Engineer: This site on a bacterial MoaD/ThiS family protein puts a charged loop beside aromatic and aliphatic side chains on helices. How does an antibody Fv satisfy polar groups while covering the greasy ones next door?

The target is: MKEAPEMSIRLHLPSRFYYLYEGRDVLDVPGKSVAECLDELVRIIPLMKKALSYASGSMDPHIKVLVNQERVGREGLARKVNDGDEIHFVLGTA

The starting design is: VH: DVQLVESGGGLVQPGGSRKLSCSASGFTVSESAMHWVRQAPEKGLEWVAYITQSRGEKYYADTVKGRFTISRDDPKNTLFLQMTSLRSEDTAMYYCVRVYWVNYKPLKYFWGQGTTLTVSS VL: DIVMTQATSSVPVTPGESVSISCRSSKSLQVGDDESLLYWFLQRPGQSPQLLIYRASTRASGVPDRFSGSGSGTAFTLTISRLEAEDVGVYYCMQVYEGSYTFGAGTKLELK

In silico complex, binder last:
Amino acid sequence: MKEAPEMSIRLHLPSRFYYLYEGRDVLDVPGKSVAECLDELVRIIPLMKKALSYASGSMDPHIKVLVNQERVGREGLARKVNDGDEIHFVLGTA
Amino acid sequence: DVQLVESGGGLVQPGGSRKLSCSASGFTVSESAMHWVRQAPEKGLEWVAYITQSRGEKYYADTVKGRFTISRDDPKNTLFLQMTSLRSEDTAMYYCVRVYWVNYKPLKYFWGQGTTLTVSS
Amino acid sequence: DIVMTQATSSVPVTPGESVSISCRSSKSLQVGDDESLLYWFLQRPGQSPQLLIYRASTRASGVPDRFSGSGSGTAFTLTISRLEAEDVGVYYCMQVYEGSYTFGAGTKLELK
């Protein structure tokens, strides 16, 4: 099967960890929720598990999650996503 | 085929300025992290600067910070190194380097042939 | 500022022998449990550098299995078994930790 444009979410990795990928800051993954996209990210790049403190559907609370520039609300990592959506992981400010 | 062609070197006096270019083909410069690496005559390699993939964040070696600026022109598919306040120790072959992942493995580096900068009075 | 030290600048070699090249960093390059952000490059005479090993021990695509990397933290070794004449050149270690890239000074392998 081709890697068709269905189920493709663009992840923008935190710039704080750019040296893990030598300046690569974007990754496209499948997924129907933020959590599913994070599961794929950690599967592809295991070091991101520790970098984001990601475990069992939760993540470092100091990292903000934005879907198409909108901060994720009470749904947290269960927030649904669609093909063409973009997720940003941003270190929160004080 | 991926190609990186550096240009803009030559002879410059100390304190002078020069802009190096790297024309890329076979890929889009914003799809990869791009670097400048230099090698002084009969010396080892020295990393100079890099620019990140999509966000274009810029990082510099301490030896050039404040004097050199890395940039890119995405429509022209070209990487630049603007150099000012040049010193004799900046004399080197300057390489343009593409760094990218093929999938998440293996990591690949492409190097151009380099352009020589000579800083001499 | 991470300093990369390759204590040996030149090693005379004979094809068929095994050779080891050392590299030390002034700071631990370890991330996670088992990875160190240490890379090895070979620059053959008249050529641009070629990546051999990344993350201390993983061979880059197309690199023969006679090249192997080992070590972690601050001490690293590149080993070439059954050296071939084409393996001569300058070997550089490089760190990529914490947003800066630093090369060692290089170790030159020369035929006797």

Analyst: Initially, VH CDR-H2 meets the target's G23 to D25, both chains surround its E22, and VL reaches its Y19 and L47. Numbering runs sequentially along each chain. The structures and binding changes are all computed predictions, with nothing measured. Each mutant is built on and compared with the reference, the best design so far.

Engineer: What does T to W at position 52 of VH, in CDR-H2, do?

Analyst: It is predicted to diminish binding sharply. The threonine rests against target G23 and hydrogen-bonds to D25, whereas the mutant cannot be placed reliably. An indole probably overcrowds this spot, and it lacks the hydroxyl.

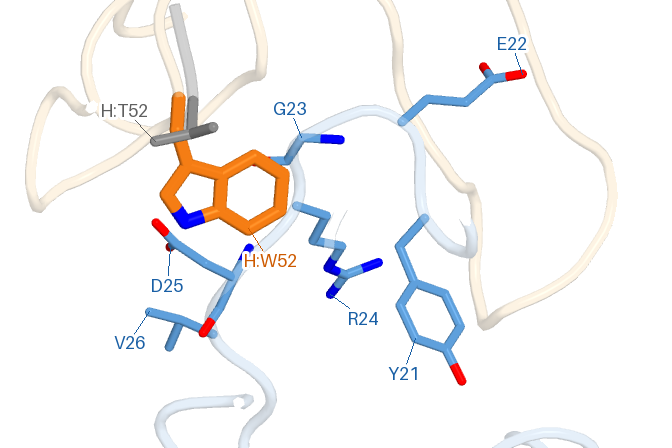
VH T to W at position 52 is overlaid on the reference pose near target G23 and D25, with the old side chain gray, the new orange and target residues blue. Dashes in these pictures mark polar contacts in a single prediction; some don't hold up in repeat predictions, and the text doesn't count them.

Engineer: And T to K at position 52 of VH, with E to Q at position 98 of VL, in CDR-L3?

Analyst: That mutant ranks lower, and its pose is uncertain. VL E98 only grazes target Y19, so disturbing the threonine's hydrogen bond is the likelier cause, though the pair cannot be separated.

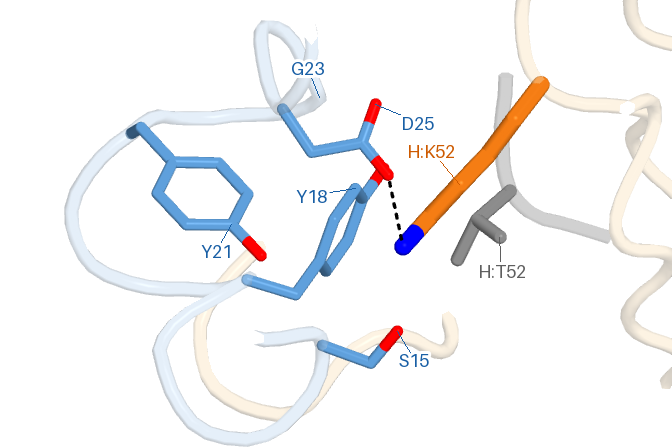
VH T to K at position 52 is shown with target S15, Y18, G23 and D25.

Engineer: What about R to G at position 55 of VH, with Y to R at position 97 of VL?

Analyst: Predicted affinity is higher, and this becomes the reference. VH G55 gives up the arginine's hydrogen bonds to target L13 and D25. VL R97, however, lies against target Y19, which the tyrosine only brushed; arginine often pairs well with aromatic rings. Contacts shift elsewhere too, with VH E57 reaching target S15, so neither substitution gets sole credit.

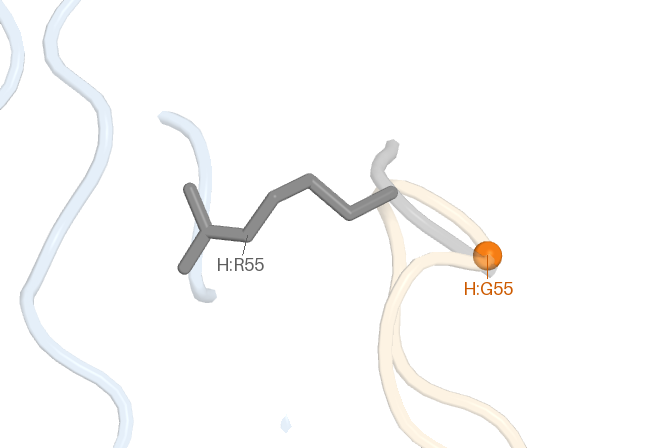
VH R to G at position 55 is shown with the old binder overlaid on the new pose and no target residue within drawing range.

Engineer: On that background, how does T to K at position 52 of VH fare with R to G at position 97 of VL?

Analyst: The pair is predicted to diminish binding. VH K52 hydrogen-bonds to target S15 and touches Y18 and D25, but loses the threonine's G23 contact and D25 hydrogen bond. VL G97 merely skims target Y18 and Y19. Either loss could matter.

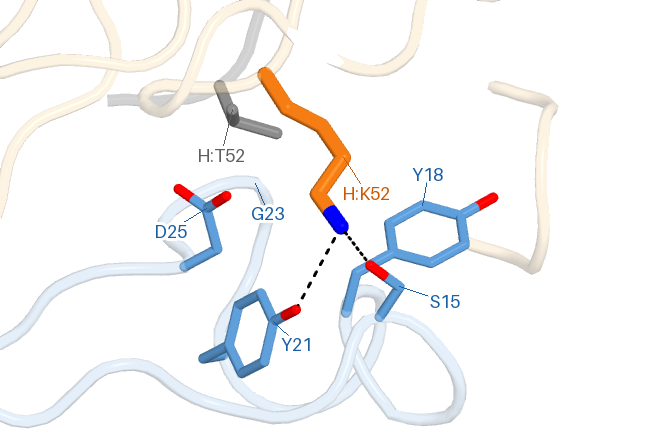
VH T to K at position 52 appears among target S15, Y18, Y21, G23 and D25.

Engineer: Take Y to H at position 59 of VH, with R to W at position 55 of VL, in CDR-L2.

Analyst: Predicted affinity is far lower. VH Y59 leans on target Y18, a contact the smaller, more polar histidine cannot hold. VL W55 stays as marginal to target L20 as the arginine. Lost aromatic packing is plausible, but removing the positive charge may also contribute.

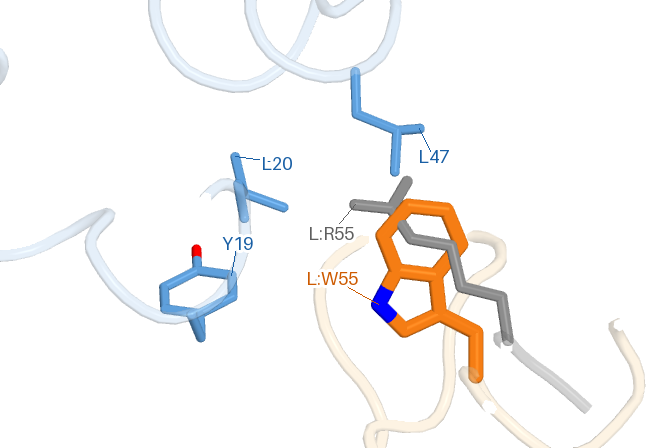
VL R to W at position 55 is shown with target Y19, L20 and L47.

Engineer: What happens with R to Q at position 97 of VL alone?

Analyst: It ranks lower. Glutamine makes no lasting contact where arginine covers target Y19. This isolates the position and suggests that arginine's reach or its flat cationic tip suits the ring.

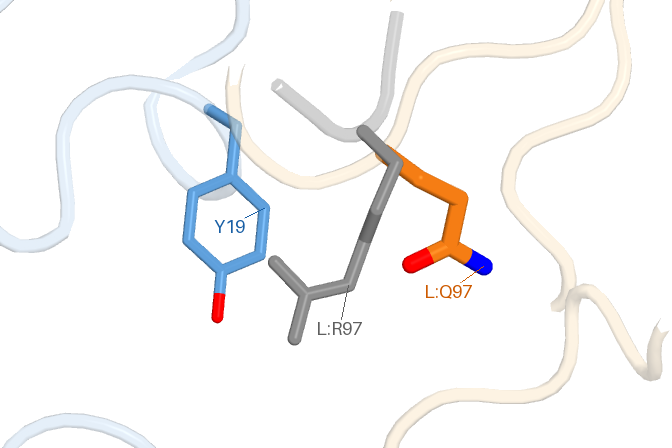
VL R to Q at position 97 is drawn beside target Y19.

Engineer: And Q to K at position 53 of VH?

Analyst: This is predicted to boost binding greatly, and it becomes the reference. The backbone hydrogen bond to target G23 persists, while the side chain moves from target R24 to V26. VH S54 also meets V26, and VH E57 hydrogen-bonds to target Y21, despite nearing the like-charged D25. Lysine's methylenes may suit the valine, and its charge the acidic surroundings.

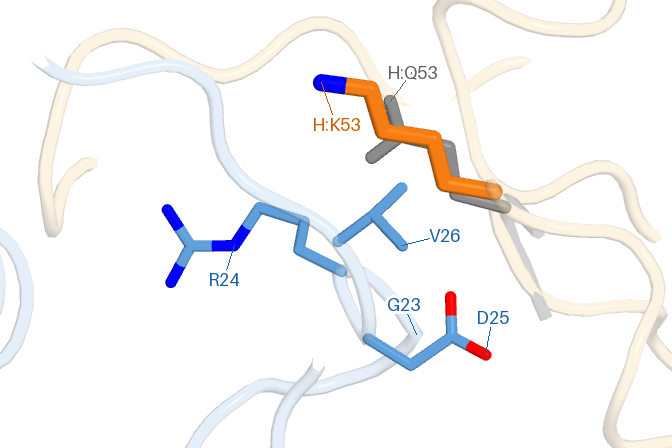
VH Q to K at position 53 is shown along target G23 to V26.

Engineer: In VH CDR-H3, what about W to G at position 101 with Y to L at position 104?

Analyst: The mutant ranks far lower and has no dependable pose. In the reference, VH W101 covers target E22 and R24, while VH Y104 contacts target I45 and P46 and shares a backbone hydrogen bond with I44. Removing both rings probably strips away too much surface.

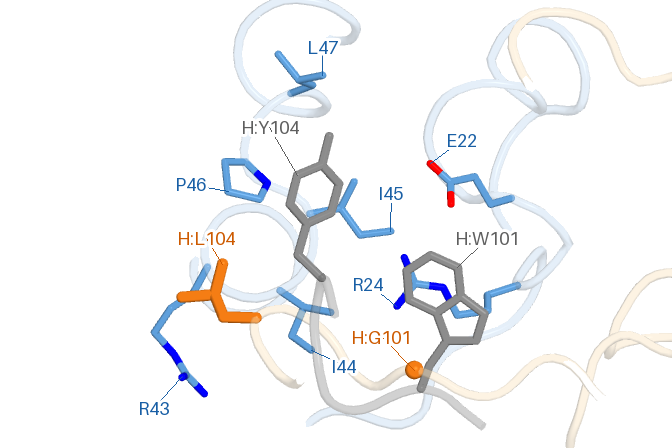
VH W to G at position 101 and Y to L at position 104 are overlaid on the reference pose near target E22, R24 and I44 to P46.

Engineer: How about just W to F at position 101 of VH?

Analyst: Predicted affinity is lower. Phenylalanine keeps target R24 but loses E22, which suggests that the broader indole is needed to span both.

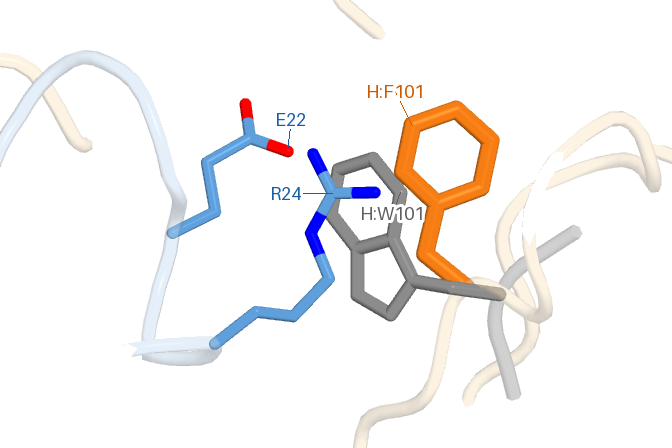
VH W to F at position 101 is drawn with target E22 and R24.

Engineer: What does T to N at position 58 of VL, in CDR-L2, do?

Analyst: It is predicted to diminish binding. Neither residue stays in touch with the target. Elsewhere, VH Y104 gains a hydrogen bond to target R43 and VH E57 loses its bond to target Y21, but the contacts offer no clear explanation.

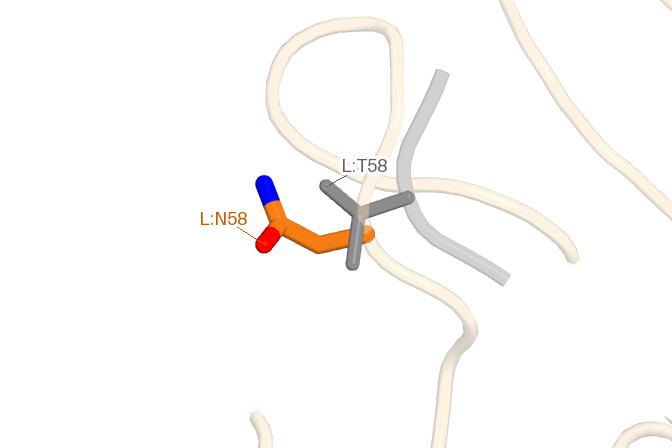
VL T to N at position 58 is shown with no target residue near enough to draw.

Engineer: Consider K to R at position 53 and S to E at position 54, both in VH.

Analyst: Together they rank far lower, with no trustworthy pose. VH S54 hydrogen-bonds to target D25 through both backbone and side chain. Glutamate would put a larger, negative group against that aspartate, a likely problem, though the arginine's share is unknown.

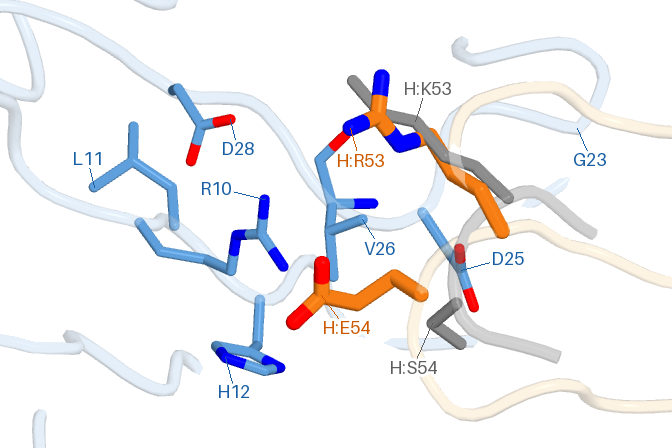
VH K to R at position 53 and S to E at position 54 are overlaid on the reference pose near target G23, D25, V26 and D28.

Engineer: And K to I at position 53 of VH, with Y to K at position 101 of VL?

Analyst: Predicted affinity is essentially unchanged, so the reference stays. VH I53 keeps the target G23 bond and V26 contact, adding packing against R24 and a backbone bond to D25. VL K101 loses a faint touch on target E22. Positive charge at VH 53 may be dispensable, although the substitutions could offset each other.

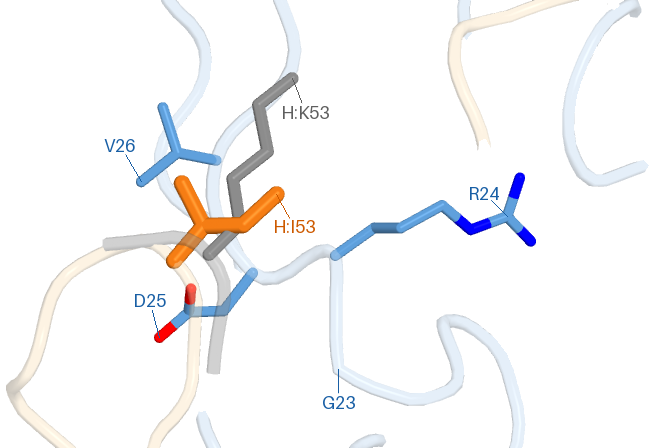
VH K to I at position 53 is shown along target G23 to V26.

Engineer: What about A to L at position 33 of VH, in CDR-H1?

Analyst: It is predicted to diminish binding substantially. Both side chains meet target G23, but with leucine the hydrogen bonds from VH E57 to target Y21 and VL G99 to target Y18 disappear. VH E31 gains a salt bridge with target R10, yet nears D28. The extra bulk probably shifts the whole fit.

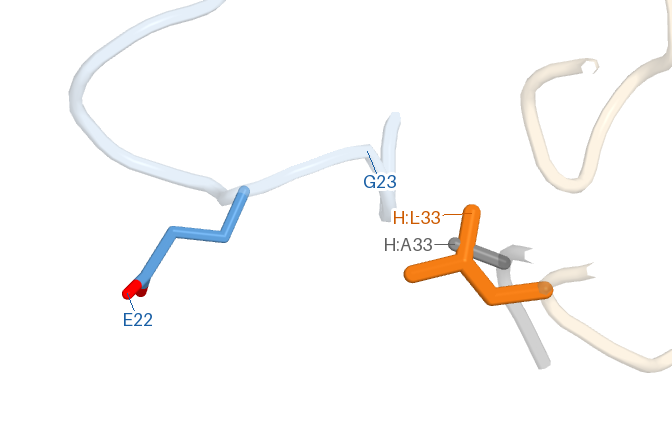
VH A to L at position 33 is drawn with target E22 and G23.

Engineer: How does S to Y at position 54 of VH fare?

Analyst: Predicted affinity is much lower, and the pose is unresolved. Serine fits closely against target D25 and V26. Tyrosine also has a hydroxyl, but probably holds it too far out, on a ring too large for the space.

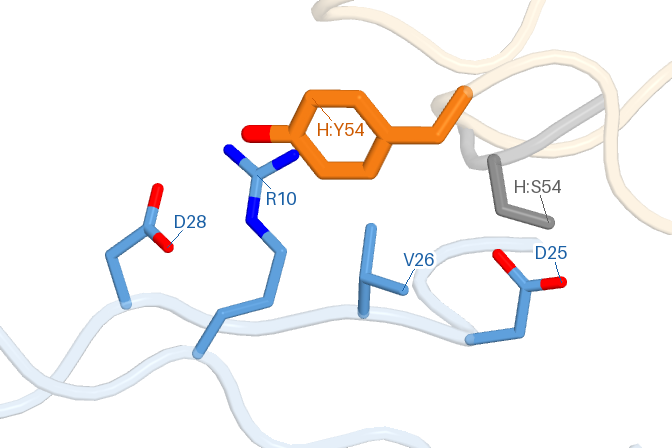
VH S to Y at position 54 is overlaid on the reference pose near target R10, D25, V26 and D28.

Engineer: And Y to F at position 39 of VL, in CDR-L1?

Analyst: That ranks far lower. The hydrogen bond to target E22 vanishes, leaving only a glancing contact, and VH E57 loses its bond to target Y21. Since only a hydroxyl is removed, the E22 carboxylate appears to need that donor.

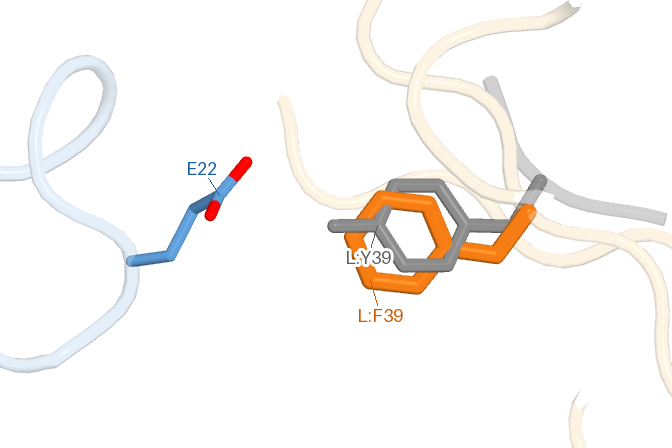
VL Y to F at position 39 is drawn beside target E22.

Engineer: What if A to L at position 33 of VH comes with E to G at position 35 of VL?

Analyst: Again, predicted affinity is far lower. VH L33 still meets target G23, but VH T52 loses that contact and VH S54 leaves target V26. VL G35 drops a faint contact with target L47. Leucine alone already ranks far lower, so the glycine's effect is unclear.

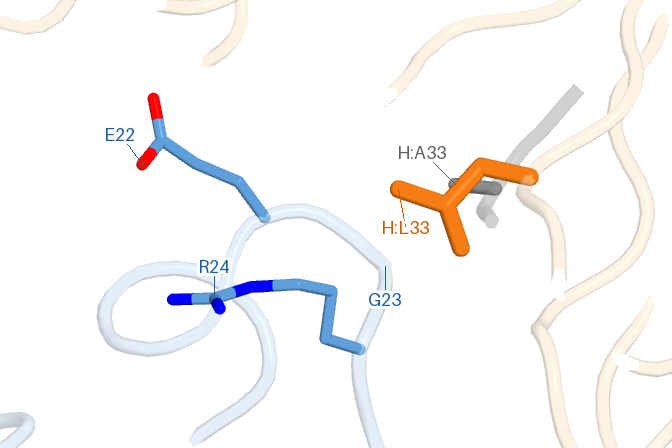
VH A to L at position 33 is shown with target E22, G23 and R24.

Engineer: What about V to E at position 102 of VH, with E to D at position 35 of VL?

Analyst: The pair is predicted to boost binding and becomes the reference. VL D35 settles against target L47, which the longer glutamate only grazes. Neither residue at VH 102 holds a target contact. Closer packing may help, but so might replacing a greasy side chain in CDR-H3.

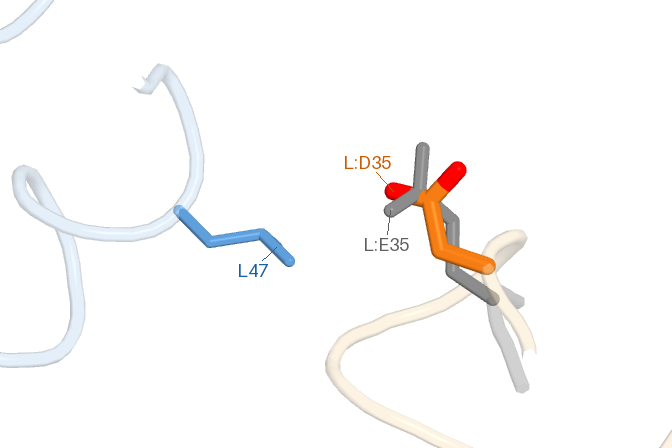
VL E to D at position 35 is drawn beside target L47.

Engineer: And G to Y at position 32 of VL?

Analyst: It ranks about level and is not kept. Glycine skims target L47, while tyrosine lies against K50 and A51 and hydrogen-bonds to the A51 backbone. VH E57 loses packing against target Y21, perhaps cancelling the gain.

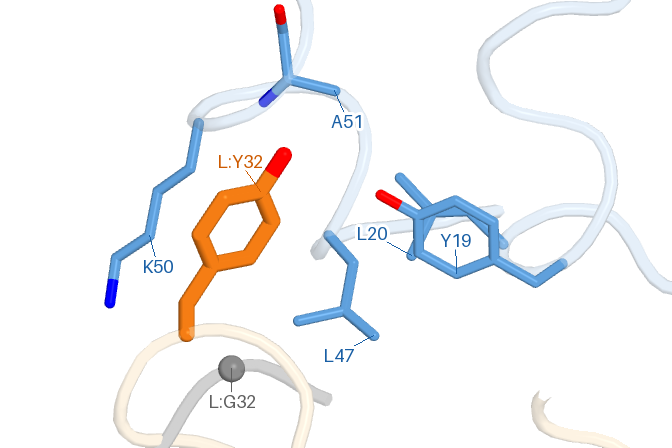
VL G to Y at position 32 is shown with target L47, K50 and A51.

Engineer: Which design comes out best overall?

Analyst: The one carrying VH K53, G55 and E102 with VL D35 and R97. It ranks far higher than the start, with a confidently predicted interface.

Its sequence is: VH: DVQLVESGGGLVQPGGSRKLSCSASGFTVSESAMHWVRQAPEKGLEWVAYITKSGGEKYYADTVKGRFTISRDDPKNTLFLQMTSLRSEDTAMYYCVRVYWENYKPLKYFWGQGTTLTVSS VL: DIVMTQATSSVPVTPGESVSISCRSSKSLQVGDDDSLLYWFLQRPGQSPQLLIYRASTRASGVPDRFSGSGSGTAFTLTISRLEAEDVGVYYCMQVREGSYTFGAGTKLELK

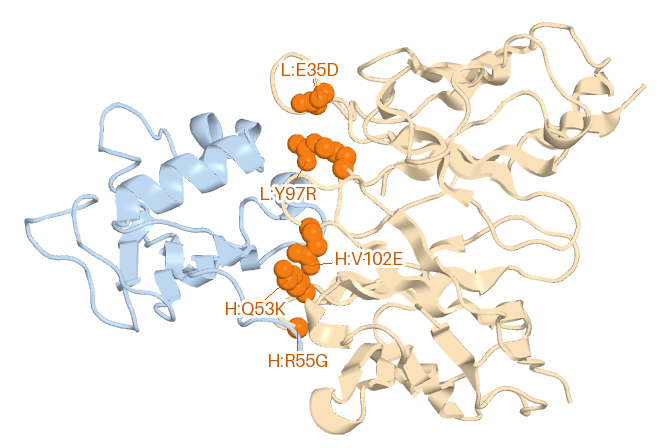
The whole final complex shows the target in pale blue, the binder in pale orange and side chains differing from the start as orange spheres.

Engineer: So what does this target want from a binder?

Analyst: The predictions favor small residues against the target's G23 to D25 loop: alanine at VH 33, and short hydroxyl side chains at VH 52 and 54 to bond with D25. Beside them, VH 53 suits a side chain that meets target V26, such as lysine or possibly isoleucine.

Target E22 favors the hydroxyl of VL Y39 and the broad ring of VH W101, and it forms a salt bridge with VL R55 in the final model. Target Y19 favors arginine at VL 97. Less firmly, because they change only in pairs, the predictions support VH Y59 on target Y18, VH Y104 on the helix around target I44, and VL D35 on target L47.

They disfavor bulk at VH 33, 52 and 54, probably an acid at VH 54, and trimming the groups that meet target E22 and Y19. Extra contacts at the rim do not by themselves raise predicted affinity.